Scientist: The target is a bacterial DUF2383 domain-containing protein: MNQEAVTILNDLVETLKDGEKGFSVAAEDTKDATLKTLFSTYSQERAACARELQSLVTSLGGAPEQGGSVAGAAHRGWINLKAAVTGRDDAAILSECERGEDYAKSDYKKALDKTLPQEIRMVVERQYSAILKSHDRVKALRDQRKAASN
The starting design is an 84-residue minibinder: SIRGRARRQFDGMVDYFLARYGELLKDNPAFWAFVDEARPFYIEAMDRAYRAGEDLDAKQRLFRDAFYPILFIFVRDARRRRAQ

Backbone model:
Amino acid sequence: MNQEAVTILNDLVETLKDGEKGFSVAAEDTKDATLKTLFSTYSQERAACARELQSLVTSLGGAPEQGGSVAGAAHRGWINLKAAVTGRDDAAILSECERGEDYAKSDYKKALDKTLPQEIRMVVERQYSAILKSHDRVKALRDQRKAASN
Amino acid sequence: SIRGRARRQFDGMVDYFLARYGELLKDNPAFWAFVDEARPFYIEAMDRAYRAGEDLDAKQRLFRDAFYPILFIFVRDARRRRAQ
């Protein structure tokens, strides 16, 4: 029970750390001050979510995950590359942020399909709702920027 | 054509990298999925730069300098797996 919950939570921590770092890179890369603020906010929210799950892992007697994944590191590099090559095209940056959010949504949905103690499930569900909101906001901004650049 | 030249440039960058690390990467689906996504992006970026009269050599260098660090992520991961 505790071991399975620890594994599930640590997988989500990895995903959250990838999201934190991904939004941090996007914030550095955009030249739009409003997007810098939004991306920085989302990065800090992901970091806060990760700390919350790390505390739960510790309370269950597990060793909390500290970092992101190999796939997340490659994705962050891809965000940087697109920004550099496109002259910091915000539609391109937002598209990659949306792809990262899609991964996080899928990862959270898989975690919620498993058995979790109710207190832990409530935390994960709240974080999932926040990810759905940020995903929809990023997608809307991407679509807005694509339309404006046409 | 500029798109044909861009394709050859991109494939050359990948070939250069695989000449050194190909045994680690040839069977890695994530690596090839990334390469397949990056190829059309590079071709389009170079085509746009050409039509806009931009410095194509500078654009290629910008791309390459960001591209190779990403490829090294796959190399480091493959080395870690072999060490297990």
Where do they meet?

Colleague: Binder helices 2 and 3 lie against a largely nonpolar helical stretch of the target, from V70 to T86, with target R99 nearby. All structures and binding outcomes here are computed, not measured.

Scientist: What does E37->W + D77->I do to the binder?

Colleague: Binder E37 touches and hydrogen-bonds to target W78 and forms a salt bridge with R99, close to the like-charged E96. Binder D77 touches target V70. Predicted affinity is far lower, and no reliable complex emerges. Tryptophan may be too bulky, but either mutation could be responsible.

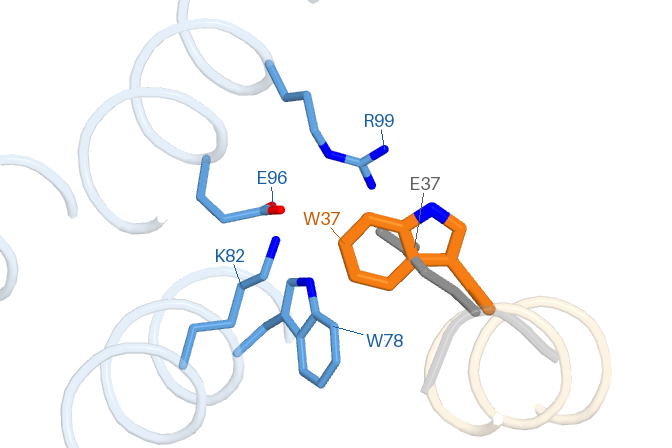
E37->W overlaid on the earlier pose, with the old side chain gray, the new one orange, and target W78, K82, E96 and R99 blue. Only one of the repeated predictions is pictured each time, with dashes for its possible hydrogen bonds; only those that persist from model to model count as bonds in the text.

Scientist: And A45->V, in helix 2?

Colleague: The alanine only grazes target V85. Valine is predicted to improve binding. It rests against V85, probably filling a small gap with its extra methyl groups. This becomes the best design so far, on which further mutations build.

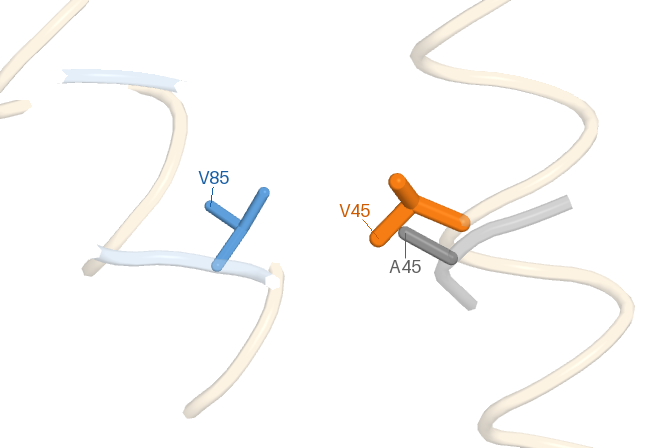
A45->V beside target V85.

Scientist: What about L62->T + I70->Y, in helix 3?

Colleague: Binder L62 contacts target V85, while binder I70 sits against target A74, G77, W78 and L81. The calculation strongly disfavors the pair and gives no trustworthy pose. Tyrosine might crowd the target helix, or threonine cover V85 poorly.

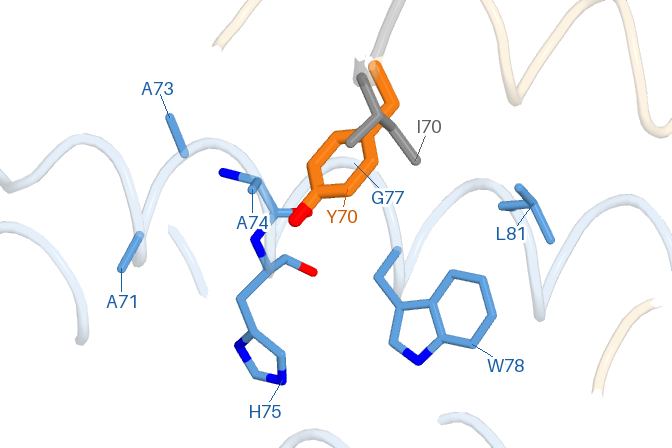
I70->Y overlaid on the earlier pose, near target A74, G77, W78 and L81.

Scientist: How does L62->Q fare?

Colleague: Replacing that leucine beside target V85 is predicted to impair binding. Glutamine still touches V85 and adds a hydrogen bond to the backbone of target A84. That bond may not repay the cost of taking a polar group out of water.

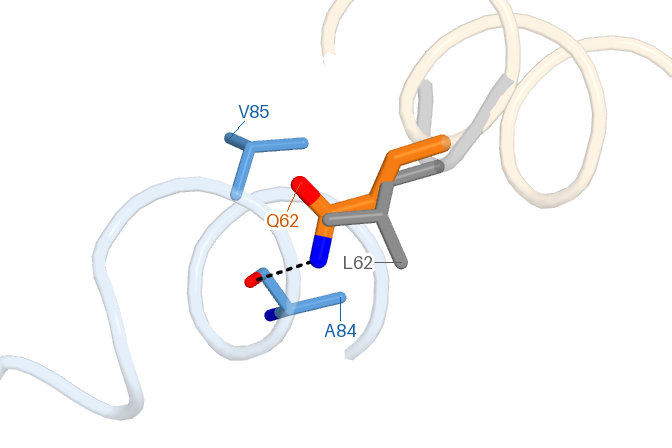
L62->Q with target A84 and V85.

Scientist: And L62->Q + Y68->F?

Colleague: Binder L62 lies on target V85, whereas binder Y68 has no lasting target contact. Predicted affinity is again below the best design so far. Glutamine makes the same contacts as it does alone, and phenylalanine gains none, so the loss probably comes from position 62.

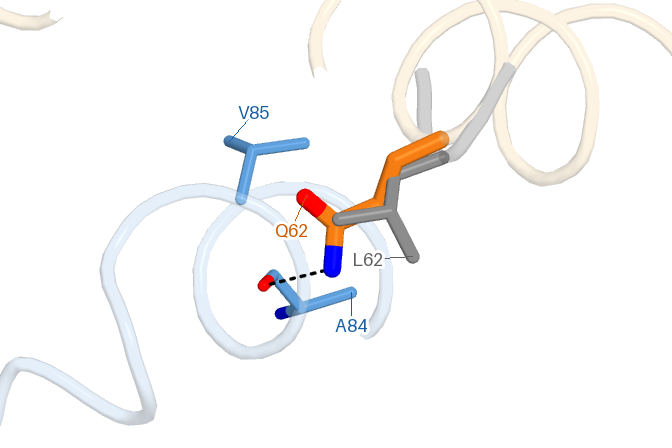
L62->Q in the double variant, with target A84 and V85.

Scientist: What happens with F63->L?

Colleague: The binder's ring rests on target L81 and V85. By the model, this variant is much less likely to bind, and its placement is uncertain. Leucine is also hydrophobic, so the ring's size or flat shape seems to matter.

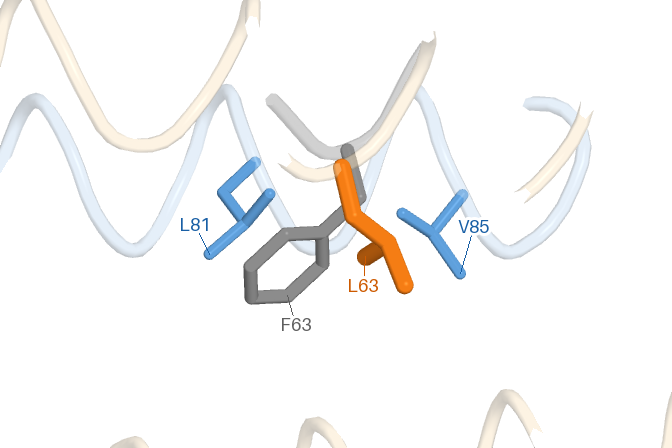
F63->L facing target L81 and V85.

Scientist: What about I73->V?

Colleague: Binder I73 touches target A73. The mutation is predicted to be harmless, with no clear gain. Valine touches target A73 and A74, so the missing carbon appears dispensable. The isoleucine stays.

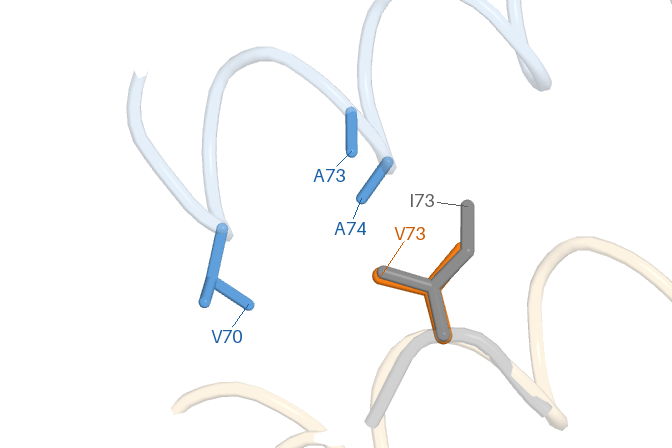
I73->V near target V70, A73 and A74.

Scientist: And E37->D + F41->V?

Colleague: Binder E37 engages target W78 and R99, and binder F41 spans target W78, L81, K82 and V85. Together the mutations are predicted to be very harmful. Aspartate keeps the salt bridge but loses W78, while valine reaches only W78. Shortening both side chains likely leaves too much nonpolar surface uncovered.

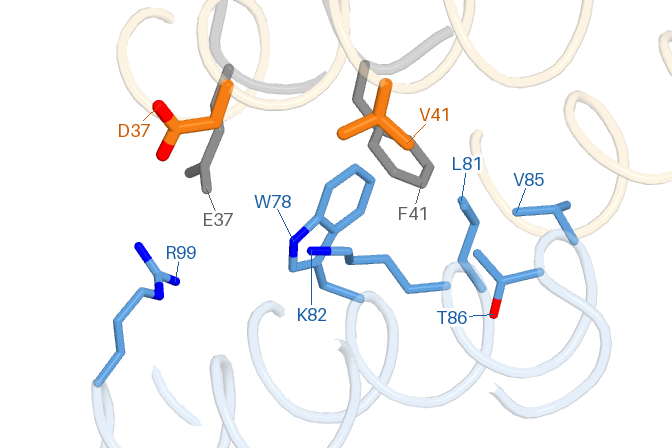
E37->D + F41->V with target W78, L81, K82, V85 and R99.

Scientist: What does K59->R do?

Colleague: Binder K59 donates a hydrogen bond to the backbone of target V85. Arginine is disfavored by the calculation. It keeps both the charge and that bond, so the contacts leave the loss unexplained.

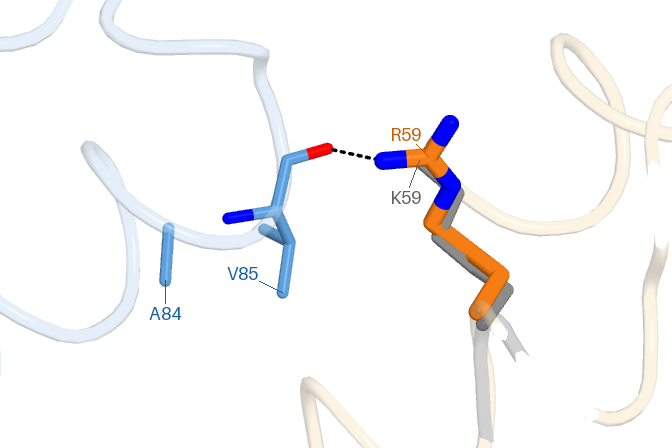
K59->R beside target A84 and V85.

Scientist: And I70->M?

Colleague: That binder isoleucine nestles among target A74, G77, W78 and L81. Predicted affinity drops sharply, with no dependable binding pose. Glycine and alanine leave a shallow hollow on a helix, and branched isoleucine may fit it better than flexible methionine.

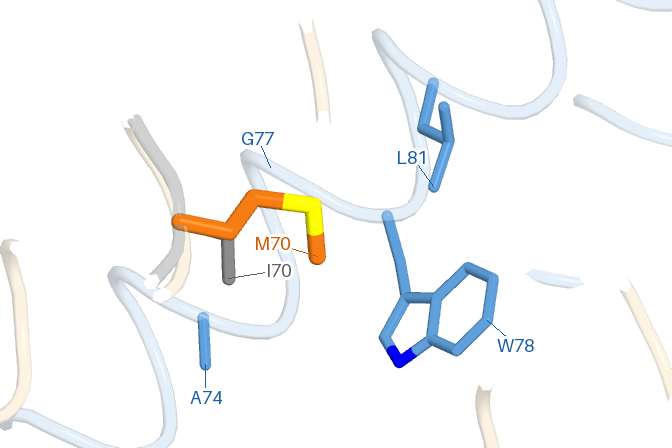
I70->M with target A74, G77, W78 and L81.

Scientist: How about E37->D + D77->R?

Colleague: Binder E37 contacts target W78 and R99, and binder D77 contacts target V70. The pair is predicted to impair binding. Arginine still touches V70, but aspartate holds no stable contact. Its shorter reach may be the cause, though the charge reversal at binder position 77 could contribute.

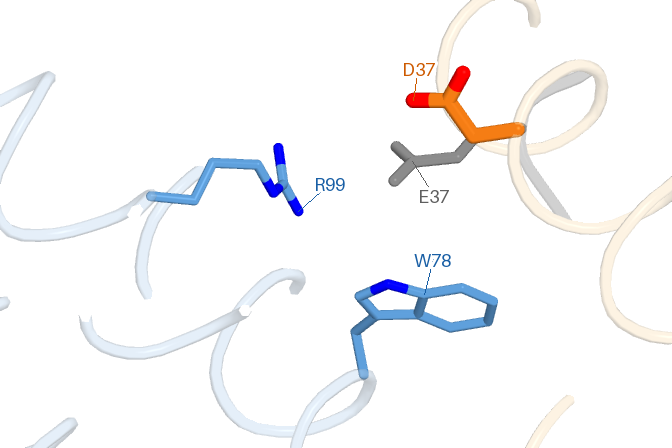
E37->D near target W78 and R99.

Scientist: What is the result of F63->K?

Colleague: Exchanging the ring on target L81 and V85 for lysine is predicted to be very harmful, and the model cannot place the binder with confidence. Lysine presumably loses the ring's fit and brings a charge against nonpolar side chains.

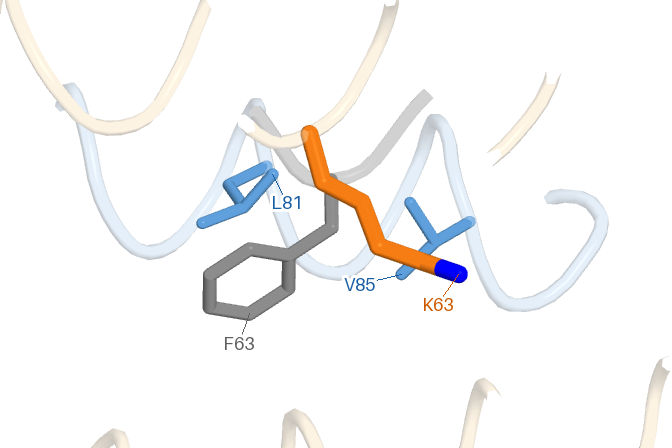
F63->K next to target L81 and V85.

Scientist: And A66->Y + F74->Y?

Colleague: Binder A66 touches target L81, and binder F74 touches target A74. This variant is more likely to bind, by the model. Y66 extends across target N80, L81 and A84, while Y74 keeps the A74 contact. The wider coverage plausibly helps, although neither mutation is tested alone. Both tyrosines join V45 in the best design so far.

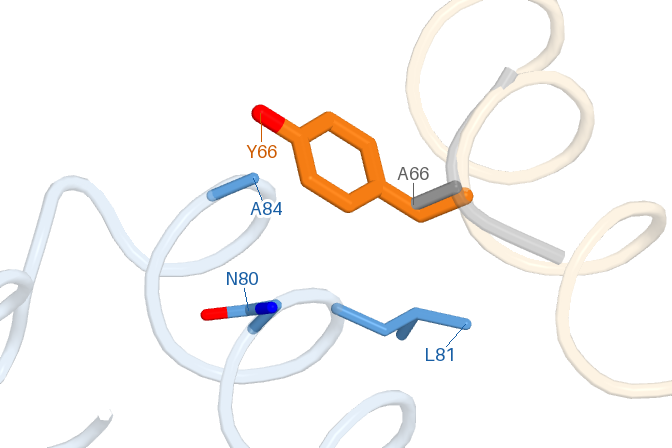
A66->Y with target N80, L81 and A84.

Scientist: What does Y66->K do from there?

Colleague: The tyrosine covers target N80, L81 and A84. With lysine, predicted affinity is lower. It retains L81 and A84 but loses N80, suggesting that a broad ring suits this patch better than a thin, charged chain.

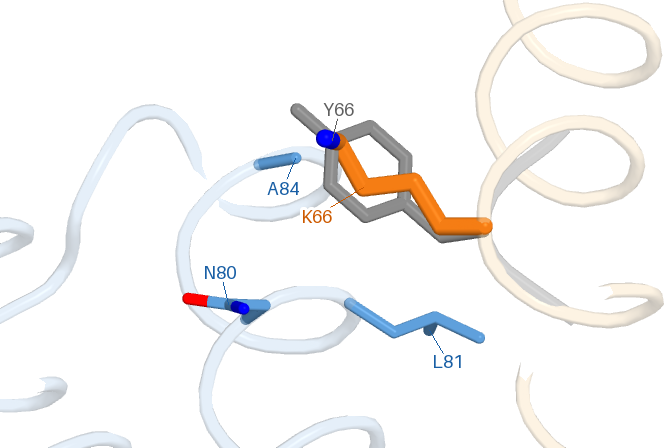
Y66->K with target N80, L81 and A84.

Scientist: What about F63->Q?

Colleague: Binder F63 still lies on target L81 and V85. Glutamine is heavily disfavored by the calculation, and no convincing complex forms. Nonpolar, charged and neutral polar replacements all fare badly here, which points to a need for the ring itself.

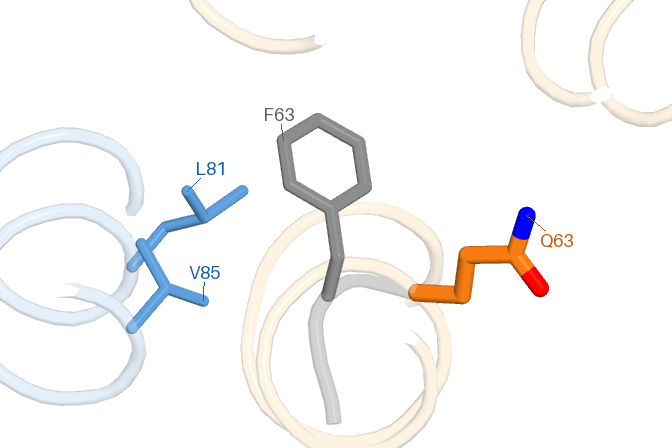
F63->Q overlaid on the earlier pose, beside target L81 and V85.

Scientist: And K59->M?

Colleague: The lysine holds its hydrogen bond to the backbone of target V85. Methionine is predicted to impair binding severely, leaving the pose in doubt. Its side chain cannot donate that bond, which may anchor this end of the interface. Given the arginine result, though, a donor alone does not seem sufficient.

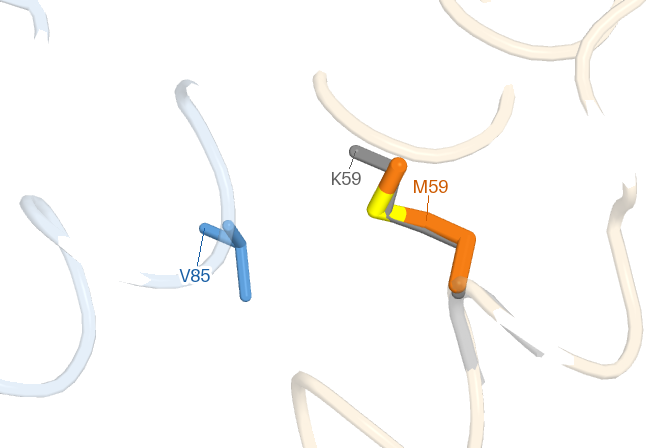
K59->M overlaid on the earlier pose, near target V85.

Scientist: How does F41->M + Y66->V fare?

Colleague: Binder F41 covers target W78, L81, K82 and V85, and binder Y66 covers target N80, L81 and A84. The model finds binding far less likely and settles on no reliable arrangement. Removing two rings around L81 probably costs too much packing, but their shares cannot be separated.

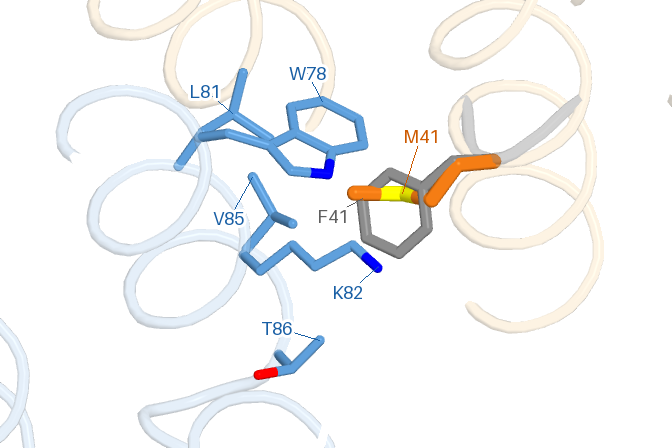
F41->M overlaid on the earlier pose, with target W78, L81, K82 and V85.

Scientist: And E37->M?

Colleague: In the best design so far, binder E37 touches target W78 and pairs with R99, near E96. Methionine is predicted to be helpful, and it is kept. It retains the W78 contact while shedding both the salt bridge and the like-charge pairing. A flexible nonpolar chain may suit the tryptophan better, and an exposed salt bridge can be worth little, especially beside a repelling charge.

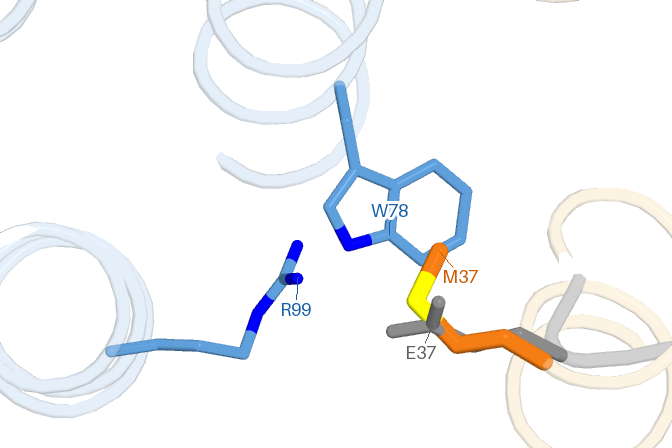
E37->M with target W78 and R99.

Scientist: Which design is best overall?

Colleague: The one carrying E37->M + A45->V + A66->Y + F74->Y. Its predicted affinity is far higher than the starting design's, and its interface is modelled with confidence.
Its sequence is: SIRGRARRQFDGMVDYFLARYGELLKDNPAFWAFVDMARPFYIEVMDRAYRAGEDLDAKQRLFRDYFYPILFIYVRDARRRRAQ

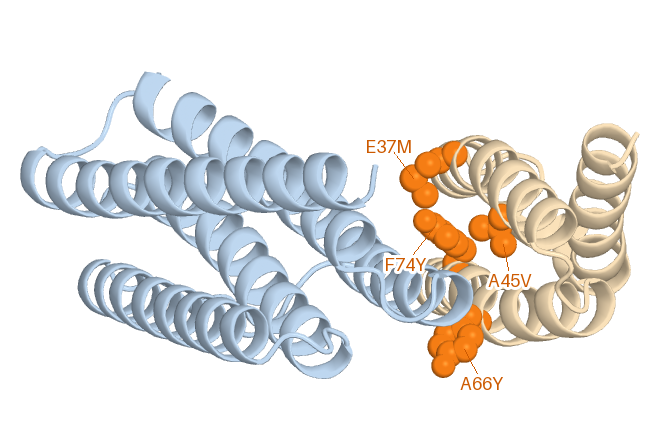
The final complex, with the target pale blue, the binder pale orange, and side chains that differ from the start as orange spheres.

Scientist: So what does this target want from a binder?

Colleague: The predictions favor close nonpolar packing around target W78, L81 and V85. Binder F34, M37, A38 and F41 surround W78, while F41, F63, Y66 and F67 cover L81. Target V85 is best served by valine at binder position 45, leucine at 62 and lysine at 59 to bond with its backbone.

Shape appears to count as much as hydrophobicity. The calculation prefers phenylalanine at binder position 63, branched isoleucine at 70 over target G77, and a broad ring at 66. The ring at 41 looks worth keeping too, though that evidence comes only from paired mutations. Position 73 tolerates valine or isoleucine.

The predictions argue against shrinking those rings, placing polar side chains at binder positions 62 or 63, or swapping K59 for arginine or methionine. They also give no reason to protect the salt bridge to target R99 at the expense of nonpolar packing on W78.